# Mutating a minibinder against a Ruoffia DUF1294 protein

The target was a DUF1294 domain-containing protein from Ruoffia.

Target sequence: MQEYIRMIEMIGILFIGLMNVYTCYLYYRDKQYSRTGQYRISERKLLQASFLFGGLGAFLGMRFFRHKTKHRKFQFWIPITAVFTVGVWAWLVSEVLQSI

Starting binder sequence: PKEIKLIQIIQLIQQMIQQIIQLDQIVDELEEIEEKKEEEDSEELEEEEEELEIQMFQLMLAIPVNFVKIMSILSELRQ

Computed backbone of the complex, before any changes:
């Protein structure tokens, strides 16, 4: 029982990691599309990813790729989701470490 | 008991999956409305956009809360 619970918790940790890589990639891809005049990734899609535990990736992507925004209120949430993402991620790691 | 907690986890997972699907659909609808507003803005489109944005934020807050609930119940099962 505890082995399966630990496995599920590790899957959650991996999911958060993957969401942050994906979210950071979305900011990178959106920057490349802006330079080439291709279809832009909507700010709502980027915000969606940040709330779904991609907040750290969104924060870093915004910082390094200097993403500009039409909807300033959406950018307000990015630092908040970054702190929340890191907090939940650290909590899950702590839970797994205590189970060992 | 453990069976009740397992049922709760399954229900939360199912709910979260439905919420993610709904959120993605709402975001797509909002992007379509924004395109229509650039061509032909109307009071009807603005009202629809406002309603959908409220639903978008409700889902965006609910999904991560449900994830944390699932993980908390898992921690309780580990005892």

All structures and outcomes here came from computer prediction, and none was confirmed by experiment.

Trial 1. The binder mutations L30I, E31N, M60Y and L74Y greatly reduced predicted binding. In the parent sequence, L30 had leaned on target R44, and E31 had formed a salt bridge with it, which neutral asparagine cannot do. M60 had touched target L47 and F51, and L74 target I5 and I8. The variant could not be placed reliably, so its contacts were unknown.

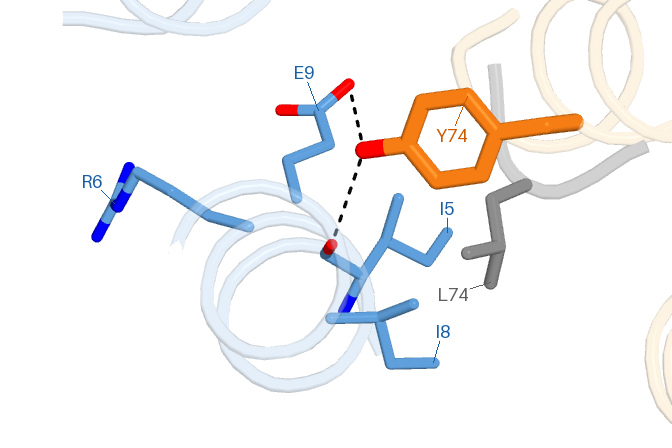
L74Y near target I5, I8 and E9, with the old side chain gray, the new one orange and target residues blue. Throughout, dashed lines are the polar contacts of just the one model drawn; only those that persist from model to model count as bonds in the text.

Trial 2. K2I, E31D, M60K and L74Q were together expected to hurt badly. No dependable complex emerged. K2 had lacked a steady partner and aspartate kept the charge of E31, so the likelier costs were a charged lysine and a polar glutamine at the hydrophobic sites of M60 and L74.

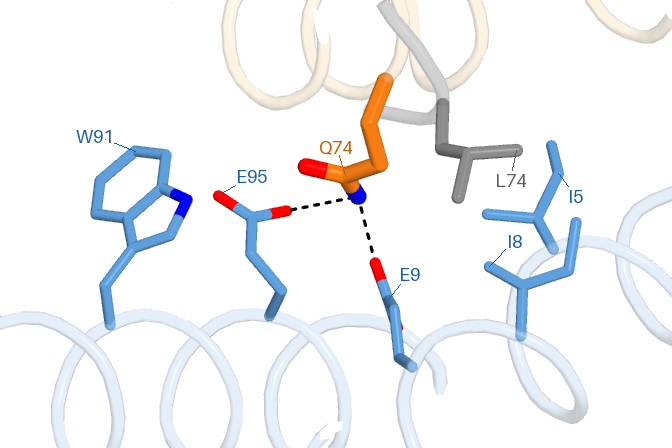
L74Q beside target I5, I8 and E9.

Trial 3. With M60Y, L74Y, S75Y and R78N, the design came out far behind in the prediction. S75 had hydrogen-bonded to target E95, while R78 had formed salt bridges with target E9 and E95 and a backbone hydrogen bond with target Q2. Short, uncharged asparagine could not replace those bridges, though the uncertain structure left the cause open.

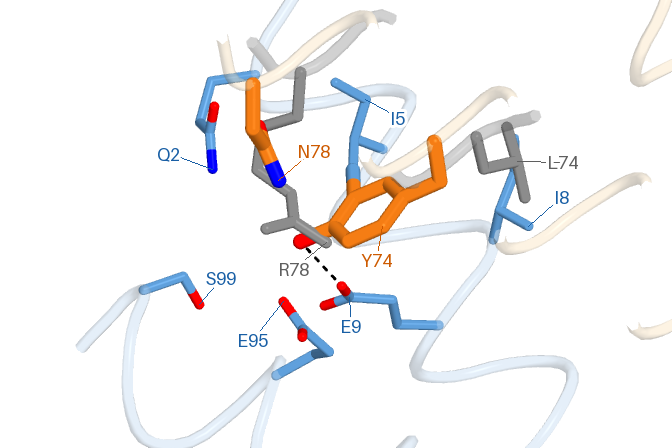
R78N and L74Y with target Q2, I5, E9 and E95.

Trial 4. L23Q, M60Y, P64V and M71W were predicted to be very damaging. L23 had rested against target Q48, P64 against target F53 and F84, and M71 against target W91 and L92. Rigid tryptophan may have fitted poorly where flexible methionine had been, but there was no trustworthy arrangement to inspect.

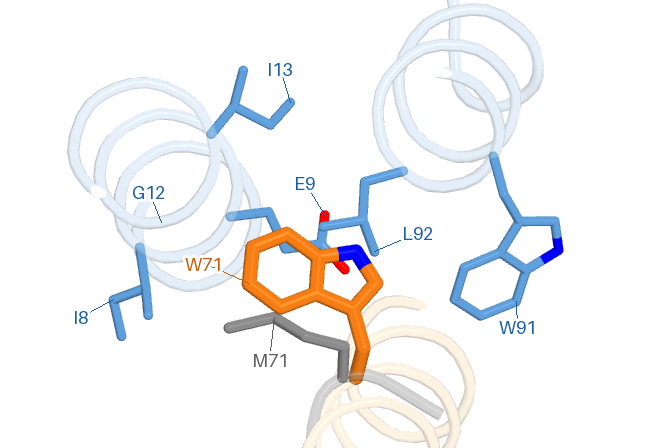
M71W near target W91 and L92.

Trial 5. Q14I, E35K, F57Y and M60Y left predicted binding essentially unchanged. Binder positions 14 and 35 had no steady partners before or after. Y57 kept target L47 and W77 but lost F74. Y60 kept target L47 and F51, added Q48 and hydrogen-bonded to the R44 backbone. Salt bridges from E31 to target R44 and E53 to target K73 disappeared, perhaps offsetting the gains. M60Y alone therefore seemed unlikely to explain the earlier losses. The parent sequence was retained.

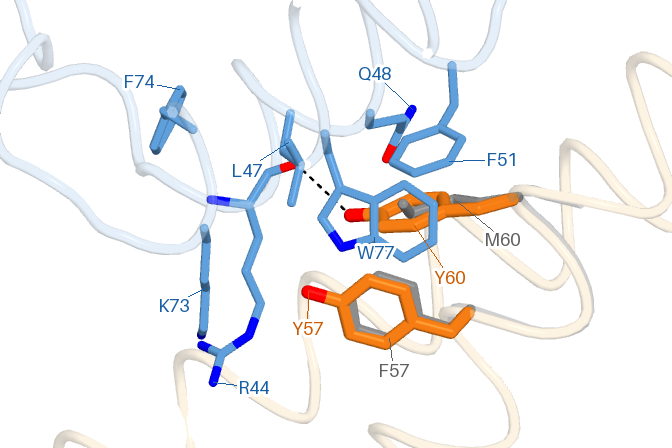
M60Y and F57Y among target R44, L47, F51 and W77.

Trial 6. The variant with E31T, M60L, I63L and L77R was expected to be a much weaker binder. Threonine removed the charge E31 had offered target R44, and arginine put a charge where L77 had grazed hydrophobic target I5. The leucines altered the shapes facing target L47, F51 and L52. Its placement was too uncertain to separate these effects.

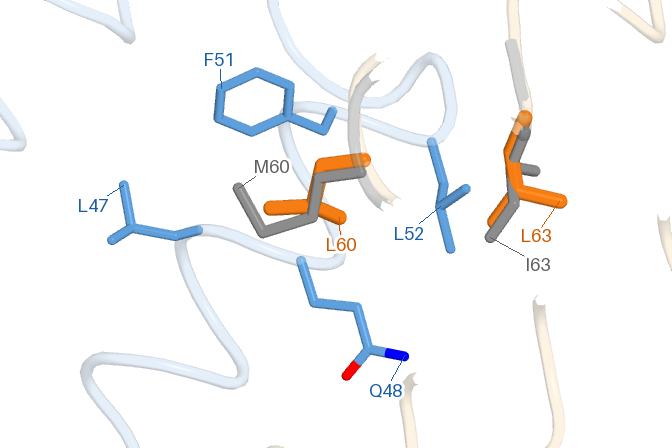
M60L and I63L near target L47, F51 and L52.

Trial 7. Predicted binding fell steeply with D28S, L30F, E31Y and L74Y. D28 and E31 had paired with target K45 and R44, respectively. Removing both charges while adding bulky rings plausibly spoiled the match to this basic patch, although no reliable structure showed it.

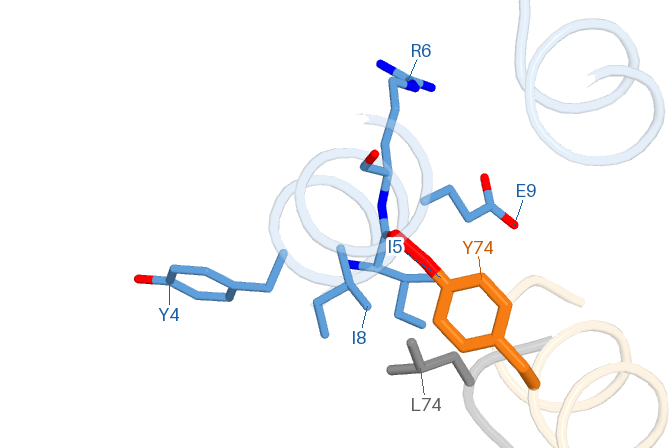
L74Y alongside target Y4, I5 and I8.

Trial 8. D28Q, F67A, M71F and L74Q came out well behind in the prediction. Q28 lost the salt bridge to target K45. F67 had spanned target I16, F53 and L92, whereas alanine reached only F53, and Q74 kept target I8 but lost I5. F71 preserved contact with target W91 and L92, so the loss more plausibly came from reduced hydrophobic coverage and charge pairing elsewhere.

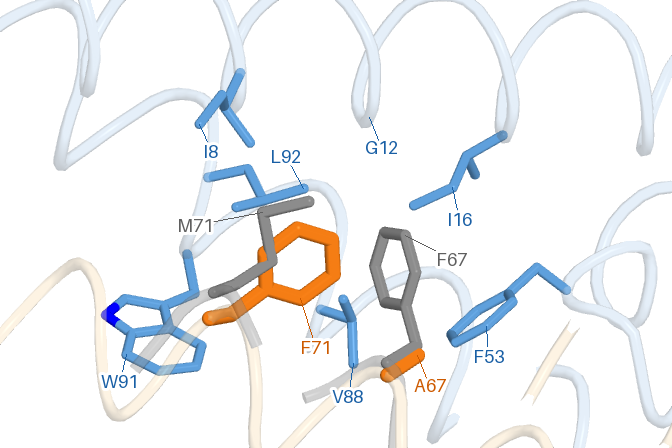
M71F and F67A with target I16, F53, W91 and L92.

Trial 9. D24Y, V27H, F57M and M71V were expected to hurt severely. Y24 gave up a salt bridge with target K45, and H27 only brushed target R44, where valine had touched both. M57 exchanged target L47 and F74 for F51 while keeping W77, and V71 retained methionine's partners. Binder D28 and E31 also let go of target K45 and S42, suggesting that the first helix had loosened.

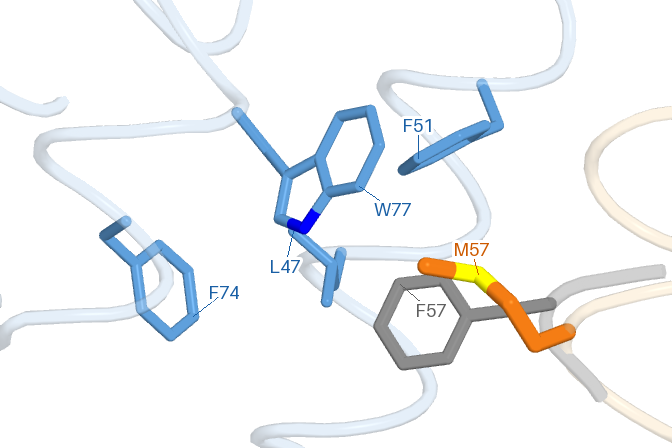
F57M among target L47, F51, F74 and W77.

Trial 10. V27E, D28Q, P64L and M71Y greatly lowered predicted binding and gave no credible complex. Glutamate might seem suited to target R44 and K45, but V27 had supplied nonpolar contact with them, and D28Q removed an existing salt bridge. The other mutations enlarged side chains facing target F84 and W91.

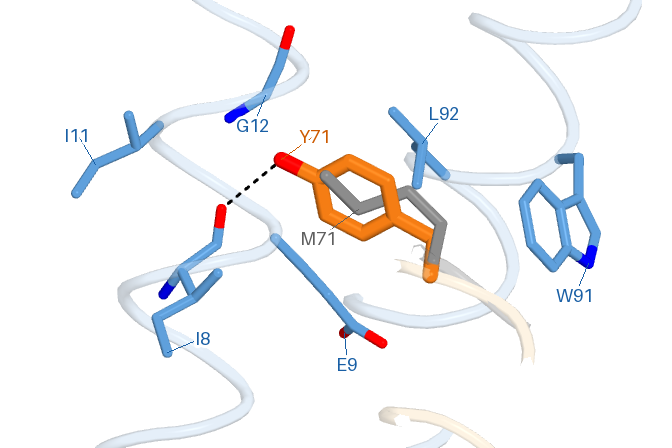
M71Y beside target I8, W91 and L92.

Trial 11. The combination of D28S, F57T, L77R and R78N was predicted to be highly damaging. It removed charges that had paired with target K45, E9 and E95, and the ring that had covered target L47, F74 and W77. An arginine at binder position 77 apparently could not compensate, though its contacts remained unresolved.

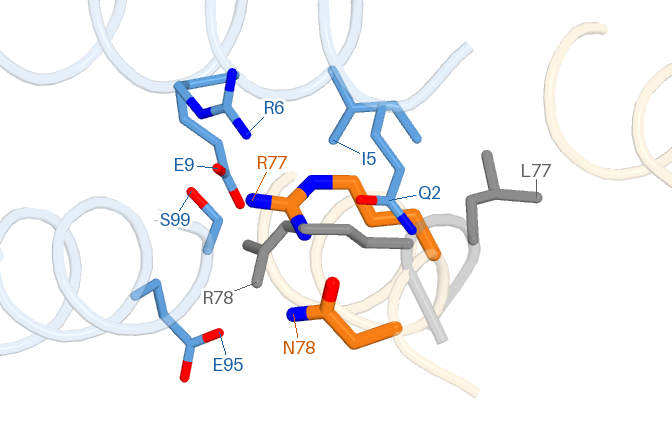
R78N and L77R overlaid on the parent's pose, near target I5, E9 and E95.

Trial 12. E38D, E49D, F57P and I63H were expected to make a far weaker binder. The aspartates shortened acids near target K70 and R44, and histidine brought polarity to the contact with target L52. Proline removed the ring of F57 and could have bent the second helix, an inference the uncertain model could not confirm.

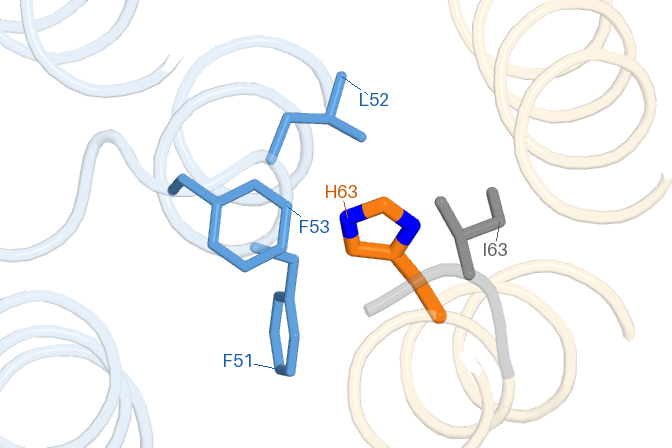
I63H next to target F51, L52 and F53.

Trial 13. F57L, M60N, P64E and F67R put the design far behind in the prediction. All the original side chains had met hydrophobic target residues, including L47, F51, F53 and F84. No convincing complex formed in the model, consistent with the cost of burying polar and charged groups on that surface.

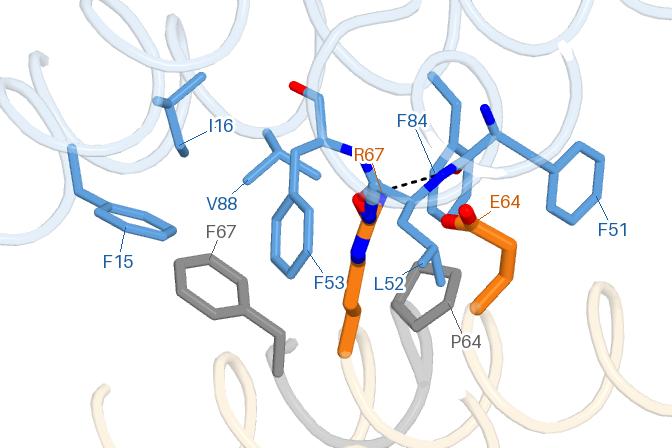
F67R and P64E near target I16, F53 and F84.

Trial 14. E31D, P64W, I73L and R78K improved predicted binding. Proline had touched target F53 and F84, whereas W64 spread across target F51, I80, T81 and F84 and hydrogen-bonded to the F51 backbone. Binder M16, I20 and L23 gained contacts with target F53 or L52. D31 kept its hydrogen bond to target S42 but lost R44, K78 preserved the bridges to target E9 and E95, and L73 had no steady partner. Tryptophan's broad ring, perhaps with a more regular helix, was the likeliest contributor, but was not tested alone. This variant became the parent sequence.

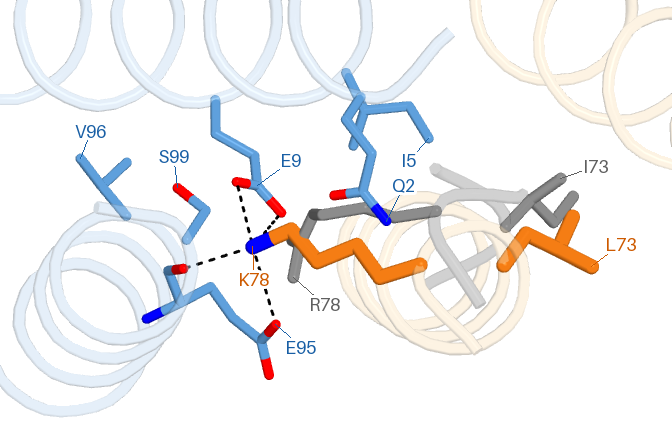
R78K and I73L with target Q2, E9 and E95.

Trial 15. L23Q, I63M, M71Y and L77I sharply reduced predicted binding. Q23 hydrogen-bonded to target Q48 but lost L52, and M63 traded target F53 for F51. Y71 kept target W91 while losing V88 and L92, and I77 still touched target I5. The new hydrogen bond seemed insufficient to repay the lost hydrophobic contact.

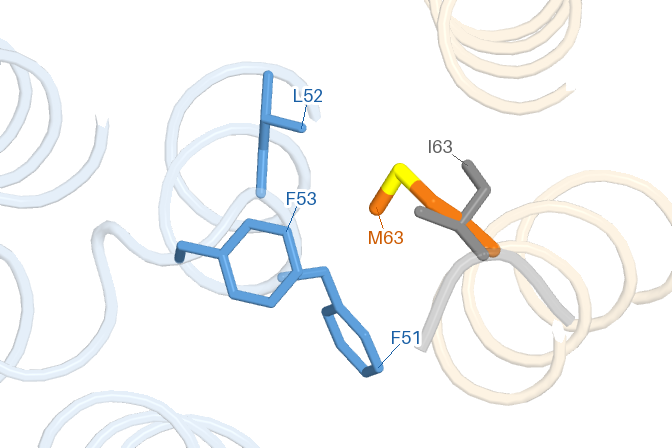
I63M against target F51, L52 and F53.

Trial 16. L6I, L23M, F67A and L74Q were expected to hurt greatly. I6 added target Y4 to its contact with M1, and M23 kept leucine's partners. However, A67 lost target I16, V88 and L92, and Q74 left target I5 and I8 for E9. As in trial 8, this pair uncovered hydrophobic surface, the probable cost.

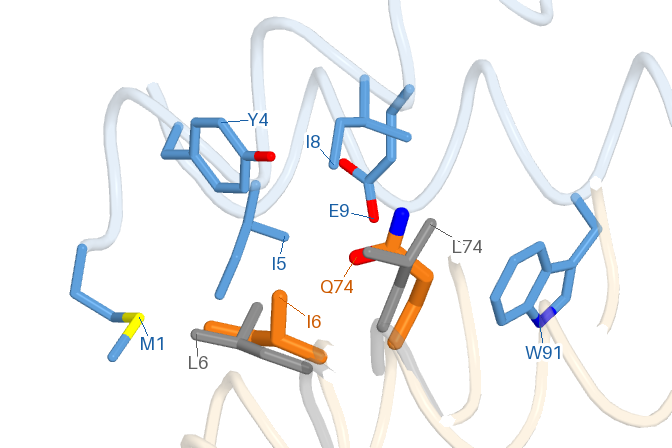
L74Q and L6I near target M1, Y4, I5 and E9.

Trial 17. With E49K, M60F, S72L and K78T, a much weaker binder was expected. E49K put a positive charge opposite target R44, and K78T removed the one serving target E9 and E95. F60 stiffened the side chain facing target F51, and L72 replaced a serine that had skimmed target W91. Charge mismatch was a reasonable explanation, but the structure was unreliable.

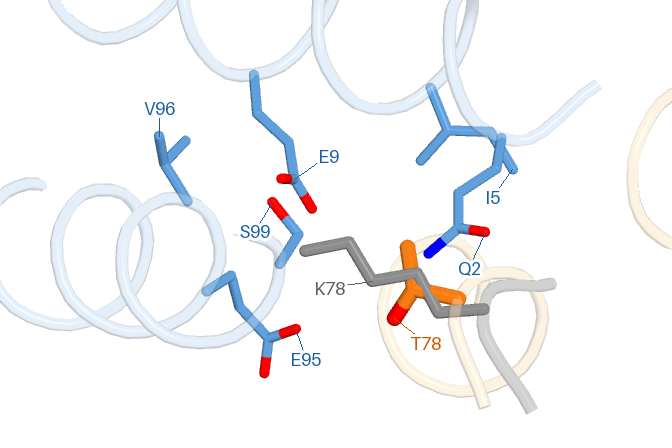
K78T by target I5, E9 and E95.

Trial 18. E53D, L61F, S75K and L77I were predicted to be advantageous. D53 bridged target K73 as well as R44. Leucine had scarcely reached target F51, whereas F61 lay against it and W77. K75 replaced serine's hydrogen bond to target E95 with a salt bridge and leaned on target W91, while I77 added target M1 to I5. Binder M71 lost target L92, but D31 gained a bridge to target K45. Aromatic contact and charge pairing could both have contributed, and all these mutations passed into the parent sequence.

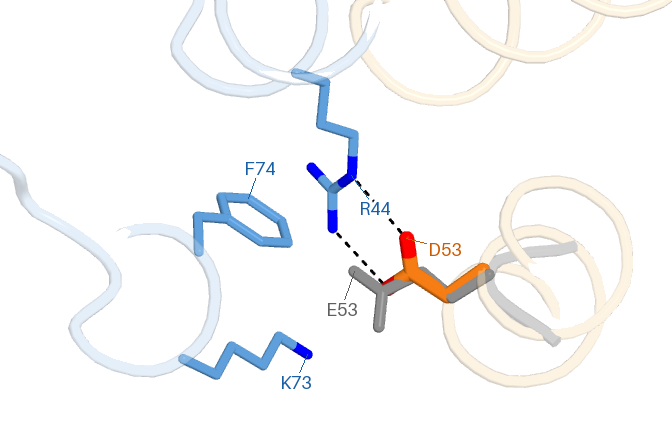
E53D with target R44, K73 and F74.

Trial 19. E34N, E38L, M56A and F61L came out behind in the prediction. N34 lost a salt bridge to target R44 and a hydrogen bond to target H71, and L38 lost a bridge to target K70. A56 no longer reached target R44, and L61 lost target F51 and W77. Each substitution gave up contact, so none could be singled out.

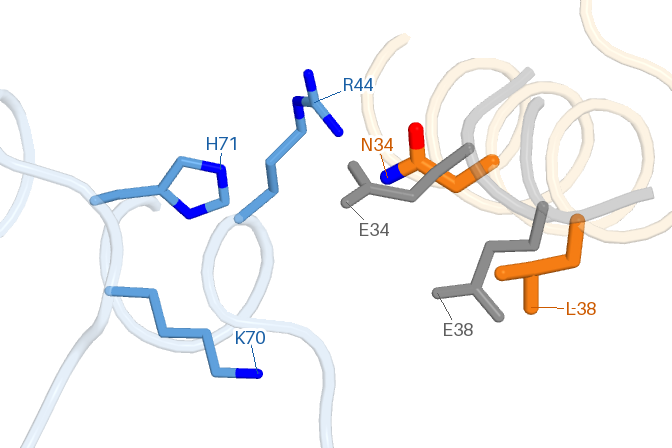
E34N and E38L near target R44, K70 and H71.

The best design was that of trial 18, carrying E31D, E53D, L61F, P64W, I73L, S75K, L77I and R78K. Its interface was confidently modelled, and it was expected to bind far more strongly than the starting design.

Final binder sequence: PKEIKLIQIIQLIQQMIQQIIQLDQIVDELDEIEEKKEEEDSEELEEEEEELDIQMFQLMFAIWVNFVKIMSLLKEIKQ

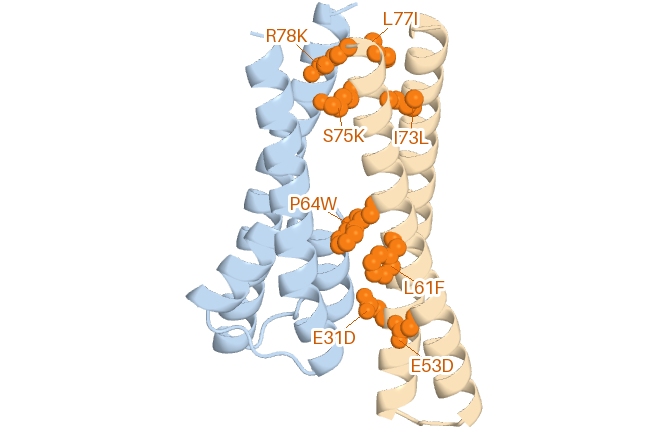
The final complex, with the target pale blue, the binder pale orange and side chains differing from the start as orange spheres.

The predictions favored a hydrophobic middle with complementary charges at either end, although mutations always came in groups, so individual preferences remained inferences. At one end, acids at binder positions 28, 31, 34, 38, 49 and 53 suited target R44, K45, K70 and K73. At the other, lysines at binder positions 75 and 78 suited target E95, with 78 also reaching target E9.

Between them, the predictions favored aromatic side chains at binder positions 57, 61, 64 and 67 against target F51, F53, W77, F84 and L92. Flexible or branched nonpolar residues at binder positions 23, 60, 63, 71, 74 and 77 covered the surface from target L52 to W91 and I5, with tyrosine apparently tolerated at 57 and 60. They disfavored shrinking F67, replacing L74 or M71 with the residues tried, burying charges in the hydrophobic middle, and neutralizing or reversing the paired charges at either end.